# Mutating a minibinder against a DUF4157 protein

The target is a DUF4157 domain-containing protein from Orenia metallireducens.

Target sequence: MQLRHVKKTAKKAGIGLKGVKVKIVRDPDLMGRDLYGYAGGNRIQLYPDAFSSRENLVKTLGHERMHIYQESIFGKPKDTTTLNKFEKAAYGSEEMWWDHYLNNKGK

Starting binder: DEAEDRLKQLIQDFFIALADDDDEGAERVVREFRREAPKVSRRTRRRLLRLFKRMKGPNADRNPYAQELLEILAA

This is the structural model for those sequences.
Amino acid sequence: MQLRHVKKTAKKAGIGLKGVKVKIVRDPDLMGRDLYGYAGGNRIQLYPDAFSSRENLVKTLGHERMHIYQESIFGKPKDTTTLNKFEKAAYGSEEMWWDHYLNNKGK
Amino acid sequence: DEAEDRLKQLIQDFFIALADDDDEGAERVVREFRREAPKVSRRTRRRLLRLFKRMKGPNADRNPYAQELLEILAA
């Protein structure tokens, strides 16, 4: 669970991290709480549950990267309706990131 | 400007349709995108093409509606 492995994983998935700072939060008290990631201010935080599988890591990275795109395009969400739209769109992207990772895994 | 903002919203609506497995919603997004895209410059469409490719990743062939959006932006 090292940052270089996170960056290699993102590259295989096609998730761009230029200008994005990634931090691994190594707090064992967060294990098993279904907390995967957070994004804000061109930063992504990865919580322990994101590392439970390669699929979870890829989907979390893509999900949080989408929030950075959305913030750049639309600004921060101002209400719950907008926040829910942002979350739904980020969830909608996850399978595309995972599918791309799988296509590049053997290459 | 206003058409560009609508195209950006349609890109997000595409991902929302994916999350809901909403085929009719994805078809509507493509239809509206085709209507709005000619209203912006080719330079703007190419910038949005680059943005959409980054947001969805490089695997355009997996979703026929994503493929149509890419083709509209690339025209």

Every structure and binding outcome here comes from computation, and none from experiment.

## Helix 1 and the loop after helix 3

The first candidate is K8R/K56R. The binder's K8, in helix 1, rests against target I73 and F74, and its loop residue K56 against target M96. Should this variant be a priority to make?

Result: No, predicted binding falls, and the starting design remains the running best. Both arginines keep the charge and partners of the lysines, so the contacts do not explain the decline.

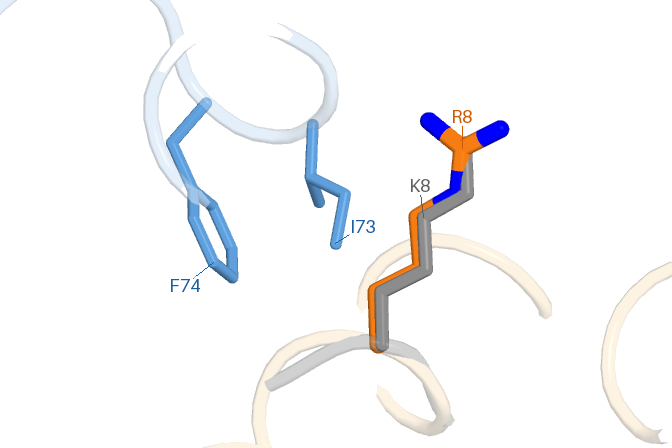
K8R beside target I73 and F74, with the old side chain gray, the new one orange and target residues blue. Throughout, dashed lines are the polar contacts of just the one model drawn; some don't hold up in repeat predictions, and the text doesn't count them.

K8Q/D20Q neutralizes two helix 1 residues: K8, and D20, which touches target K88 and forms a salt bridge with it. Does the modelled complex tighten or loosen?

Result: It loosens greatly, and no reliable pose emerges. Glutamine cannot form a salt bridge, which may matter, though the mutation at 8 could equally be responsible.

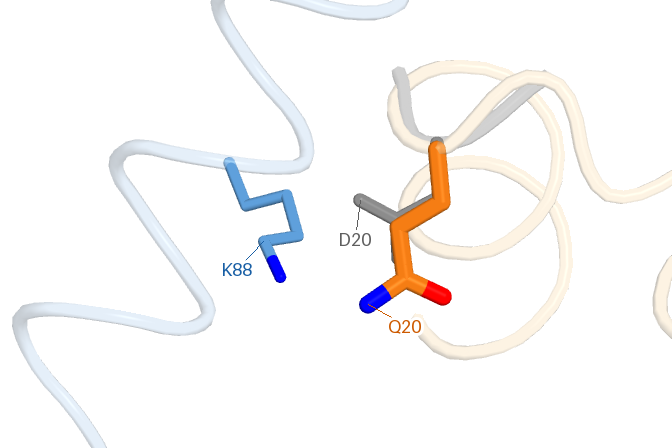
D20Q near target K88, with the variant laid onto the earlier design's pose.

K8A/P58Y trims the lysine lying on target I73 and F74 and replaces a loop proline that touches target H100. Which way does predicted affinity move?

Result: Sharply downward, with the binder's placement uncertain. Alanine lacks lysine's long hydrocarbon stem, and removing proline may make the loop less rigid.

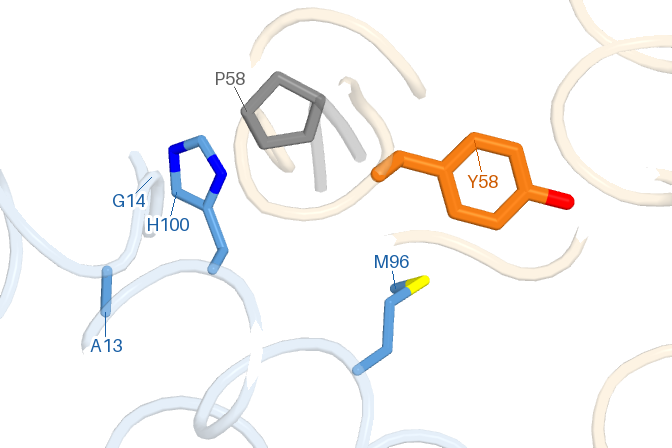
P58Y with target A13, G14, M96 and H100.

## The hydrophobic center and the rim of helix 1

F15N/M55L alters helix 1's F15, which sits among target M66, A89, S93 and M96, and helix 3's M55, which meets target M66, Y69 and I73. Is this a stronger or weaker candidate?

Result: Much weaker in the prediction, with no dependable binding mode. A small, polar asparagine probably cannot fill the ring's largely nonpolar site, and branched leucine may fit less well than flexible methionine.

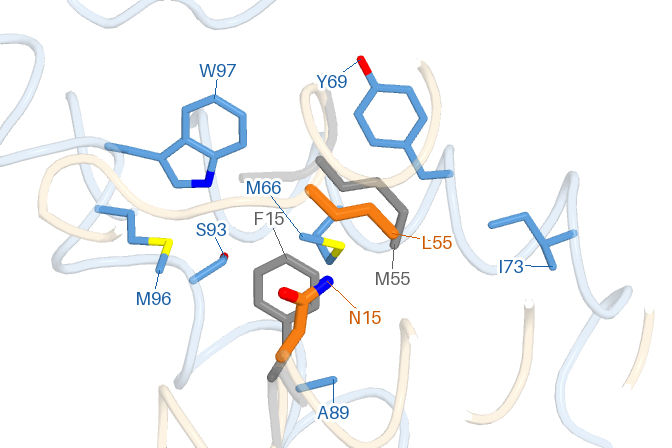
M55L and F15N overlaid on the earlier design's pose, near target M66, Y69, I73, A89 and M96.

Q9E/A19H changes two helix 1 positions. Q9 only grazes target F74, while A19 touches target K88. Does this variant deserve priority?

Result: Yes, predicted binding rises, and Q9E/A19H is carried forward as the running best. E9 settles against F74, and H19 reaches target Y91 as well as K88, although binder D20 stops packing against K88. The added contact may help, but neither mutation is tested alone.

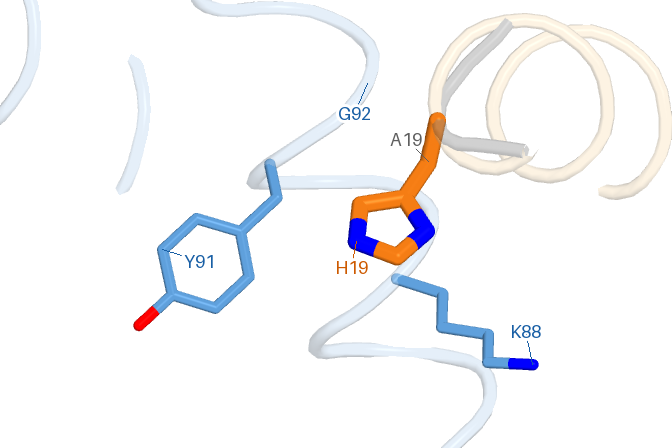
A19H with target K88, Y91 and G92.

I16L/L18W stays in helix 1, where I16 lies against target K85, K88 and A89, and L18 against target G92 and M96. Does the model show a tighter or looser complex?

Result: Far looser, with no trustworthy pose. Tryptophan may be too bulky so close to the backbone at G92, and leucine's different branching may also fit poorly.

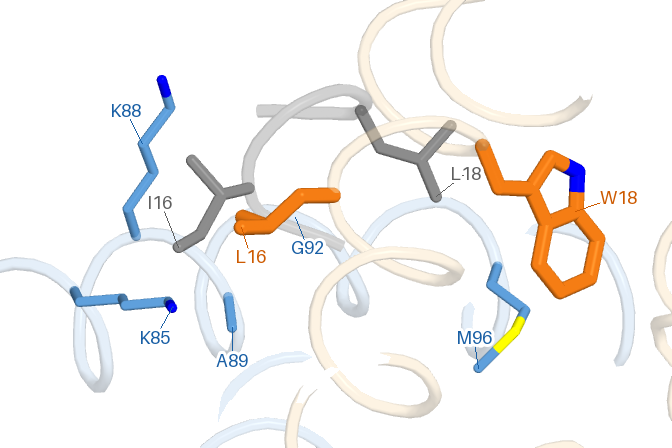
I16L and L18W with target K85, K88, A89, G92 and M96.

## Helix 1's polar contact and the surrounding surface

Q12N/E24A shortens helix 1's Q12, which hydrogen-bonds to target Q70 and touches F74, F86 and A89. E24, in helix 2, has no lasting target contact. Where does computed affinity go?

Result: Steeply down. N12 keeps Q70 and F74 but loses F86 and A89, and binder E9 leaves F74. The cause could be this reduced packing, an indirect effect of E24A, or the combination.

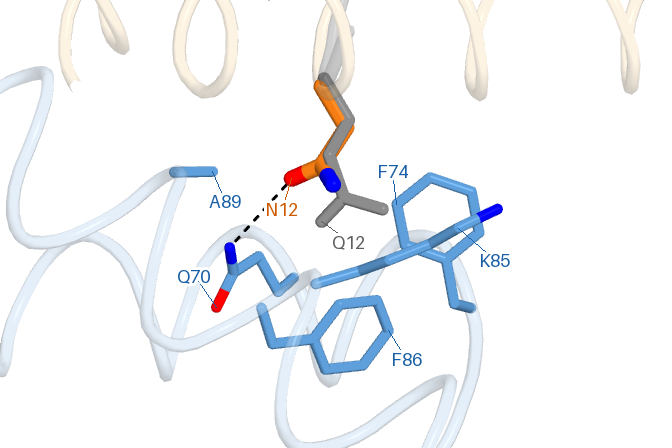
Q12N with target Q70, F74, K85, F86 and A89.

N59F/P64R changes loop residue N59 and helix 4's P64, neither of which steadily touches the target in the running best. Would it be a stronger or weaker binder?

Result: Weaker, the prediction suggests. F59 merely brushes target M96, and R64 finds no steady partner. The interface says little about why; the binder's own local shape may be disturbed.

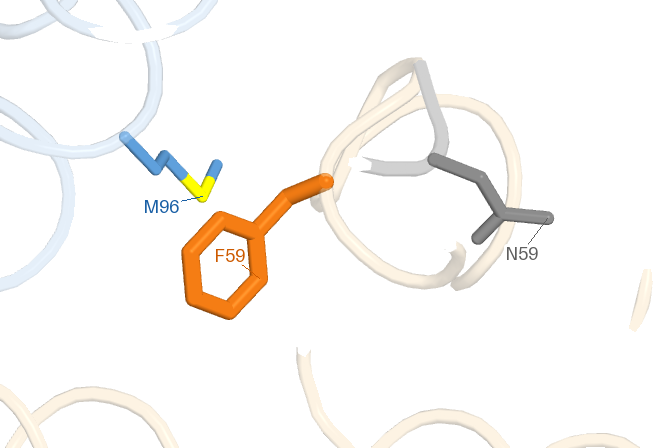
N59F near target M96.

I16L/L18R revisits I16, against target K85, K88 and A89, and L18, against target G92 and M96. Is it worth prioritizing?

Result: No, predicted binding falls a long way. L16 retains the same partners, while R18 keeps M96 but loses G92. A long, charged side chain may sit poorly on this flat patch, though I16L, shared with the tryptophan variant, could account for both declines.

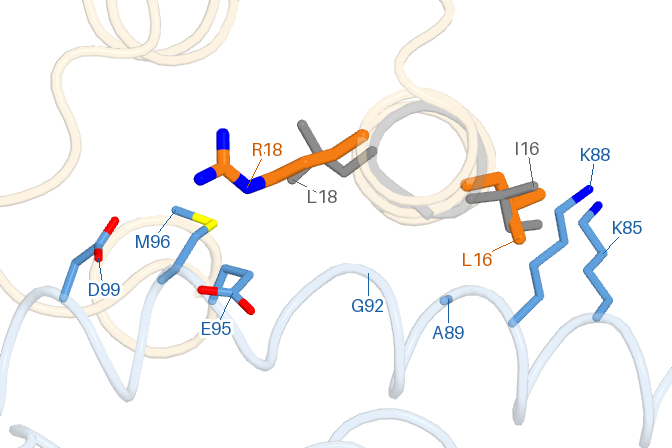
I16L and L18R with target K85, K88, A89, G92 and M96.

Q12D/K56R places an acid where Q12 bonds to target Q70 and packs near F74 and F86. Loop residue K56 now only skims target M96 and W97. Does the modelled complex tighten or loosen?

Result: It loosens severely, and the pose becomes uncertain. Burying a charge beside aromatic rings is probably costly, although K56R also appeared in an earlier weaker variant.

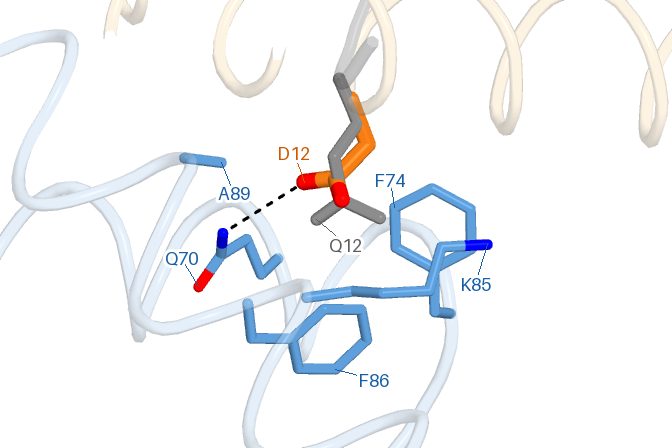
Q12D with target Q70, F74, K85, F86 and A89.

## The middle of helix 1 and its neighbors

Q12R/F15N replaces both Q12, the partner of target Q70, and F15, currently against target M66, A89 and S93. Which direction does predicted affinity take?

Result: Far downward, without a convincing pose. Arginine brings bulk and positive charge near target K85, while asparagine again removes the central ring. Either might be enough.

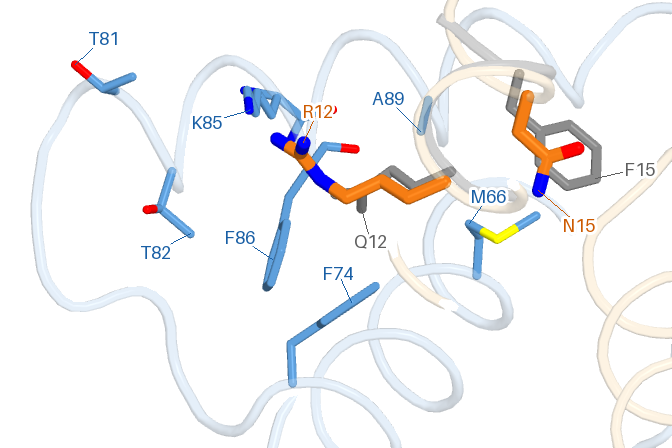
Q12R and F15N laid onto the earlier design's pose, near target M66, F74, K85, F86 and A89.

L18F/M55L swaps hydrophobic residues for others: L18 lies on target G92 and M96, and M55 on target M66, Y69 and I73. Stronger candidate or weaker?

Result: Much weaker by prediction, and the binder cannot be placed reliably. Since both positions stay nonpolar, shape probably matters at one or both.

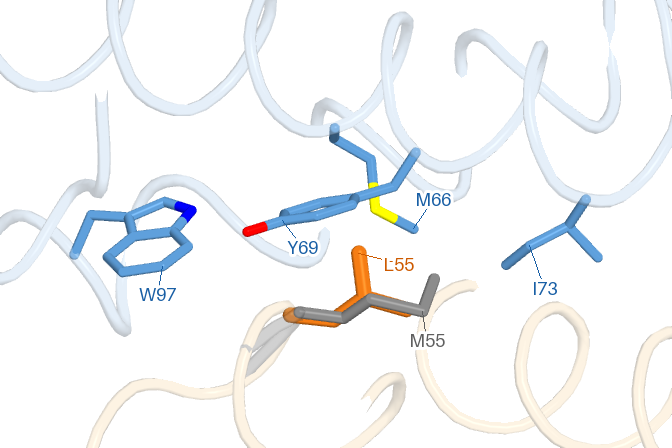
M55L with target M66, Y69, I73 and W97.

E9W/Q12F installs aromatic rings at E9, which touches target F74, and Q12, which touches F74, F86 and A89 and bonds to Q70. Should it move up the list to make?

Result: No, predicted binding drops steeply and no clear pose remains. Phenylalanine cannot keep the side-chain hydrogen bond, and two large rings may crowd F74.

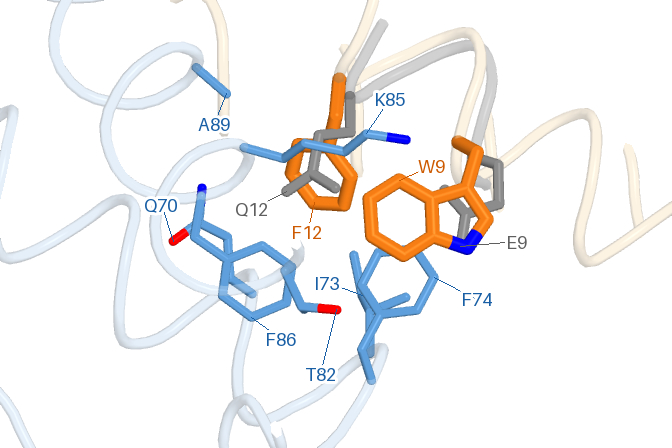
Q12F and E9W with target Q70, I73, F74, K85 and F86.

Q12N/A66L again shortens the glutamine bonded to target Q70, this time also enlarging the binder's A66, a helix 4 residue with no steady target contact. Is the modelled complex tighter or looser?

Result: Much tighter, and Q12N/A66L joins Q9E/A19H in the running best. N12 keeps Q70 and F74, as before, and L66 only brushes target M96. Elsewhere, binder I11 and F52 gain contact with target Y69, and R54 gains a backbone hydrogen bond to target R65. Binder E9, R54 and M55 give up packing against target F74, Y69 and I73, respectively.

Perhaps L66 adjusts how the binder's helices sit together and meet the target. Because Q12N fared so differently alongside E24A, the accompanying mutation matters, but neither is tested alone.

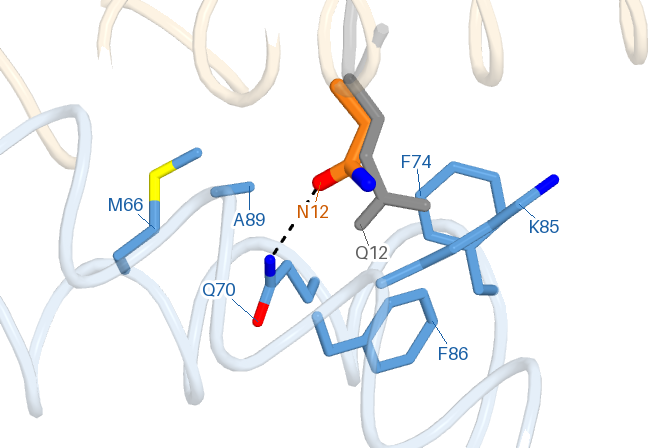
Q12N with target M66, Q70, F74, K85, F86 and A89.

F15D/L18F puts an acid in place of F15, among target M66, A89, S93 and M96, and a ring in place of L18, now touching only target G92. How does computed affinity move?

Result: Strongly downward, with no reliable pose. Aspartate would bury a charge between methionines, a likely penalty, though L18F may contribute too.

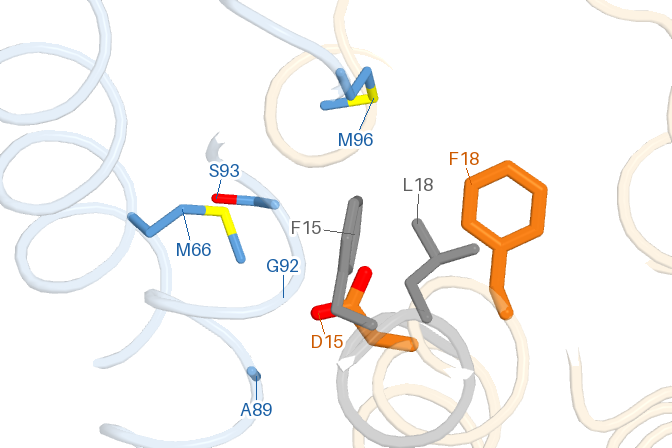
F15D and L18F with target M66, A89, G92, S93 and M96.

## Contacts with the target's aromatic residues

I11D/K56L changes helix 1's I11, which lies against target Y69, and loop residue K56, which rests on target M96 and W97. Would this candidate be stronger or weaker?

Result: Weaker, according to the model. D11 still touches Y69 and adds a hydrogen bond to it, while L56 keeps W97 but loses M96. Binder E9 gains a salt bridge to target K85, L51 reaches Y69, and N59 bonds to the backbone of target K11. However, binder R54 and R62 lose their hydrogen bonds to target R65 and N103. The new contacts apparently do not repay these losses and the cost of stripping water from aspartate.

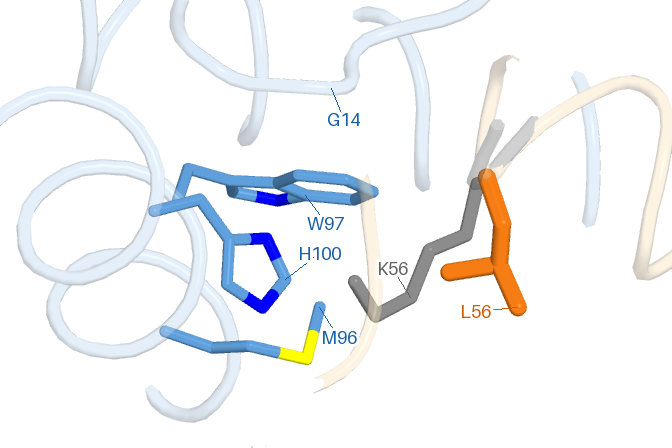
K56L with target G14, M96, W97 and H100.

H19A/N59D restores alanine where H19 touches target K88 and Y91, and makes loop residue N59, which has no steady target contact, acidic. Is there reason to prioritize it?

Result: None in particular; predicted binding is about unchanged, and the running best stays. A19 keeps K88 but loses Y91, D59 finds no steady partner, and binder R62 loses its bond to target N103. The histidine seems dispensable here, unless N59D offsets its loss.

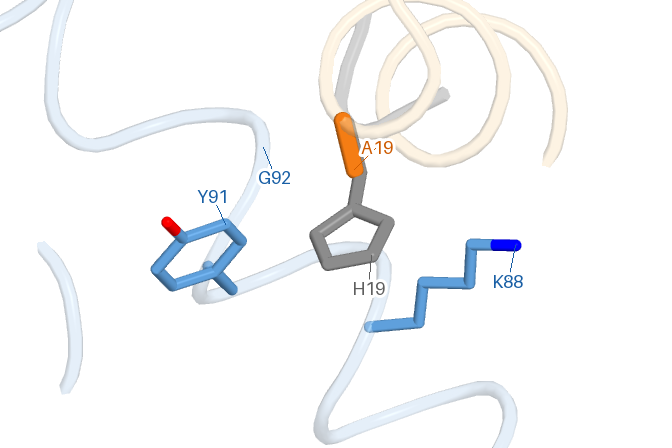
H19A with target K88, Y91 and G92.

## What this target wants from a binder

The best design overall carries Q9E/Q12N/A19H/A66L. Its modelled interface is confident, and it is predicted to bind far better than the start.

Final binder: DEAEDRLKELINDFFIALHDDDDEGAERVVREFRREAPKVSRRTRRRLLRLFKRMKGPNADRNPYLQELLEILAA

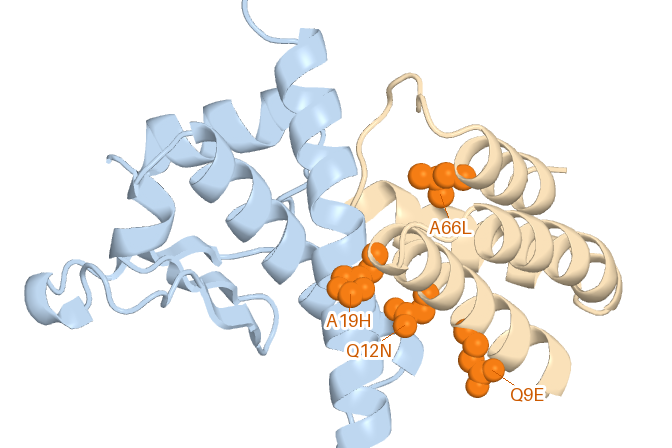
The final complex, with the target pale blue, the binder pale orange and side chains that differ from the start as orange spheres.

Since the mutations came in pairs, preferences at single positions are inferences. The predictions favor a hydrophobic center: binder F15 among target M66, A89, S93 and M96, and flexible M55 against target R65, M66, Y69 and W97. Around it, they favor keeping I16 by target K85, K88 and A89, L18 over G92, I11 and F52 against Y69, and L51 against I73.

Position 12 appears to need a neutral amide that bonds to target Q70, with asparagine favored when accompanied by L66. Lysines suit positions 8 and 56, probably laying their stems on target I73 and F74, and on M96 and W97. The binder's M55 and G57 also form backbone hydrogen bonds with target G16 and G14, which argues for preserving that stretch's shape. Position 19 seems to accept histidine or alanine.

The predictions discourage polar or charged residues at 15, charges or rings at 12, larger side chains at 18, and an acid at 11. Even conservative swaps such as I16L, M55L and K56R appear only in variants predicted to bind more weakly.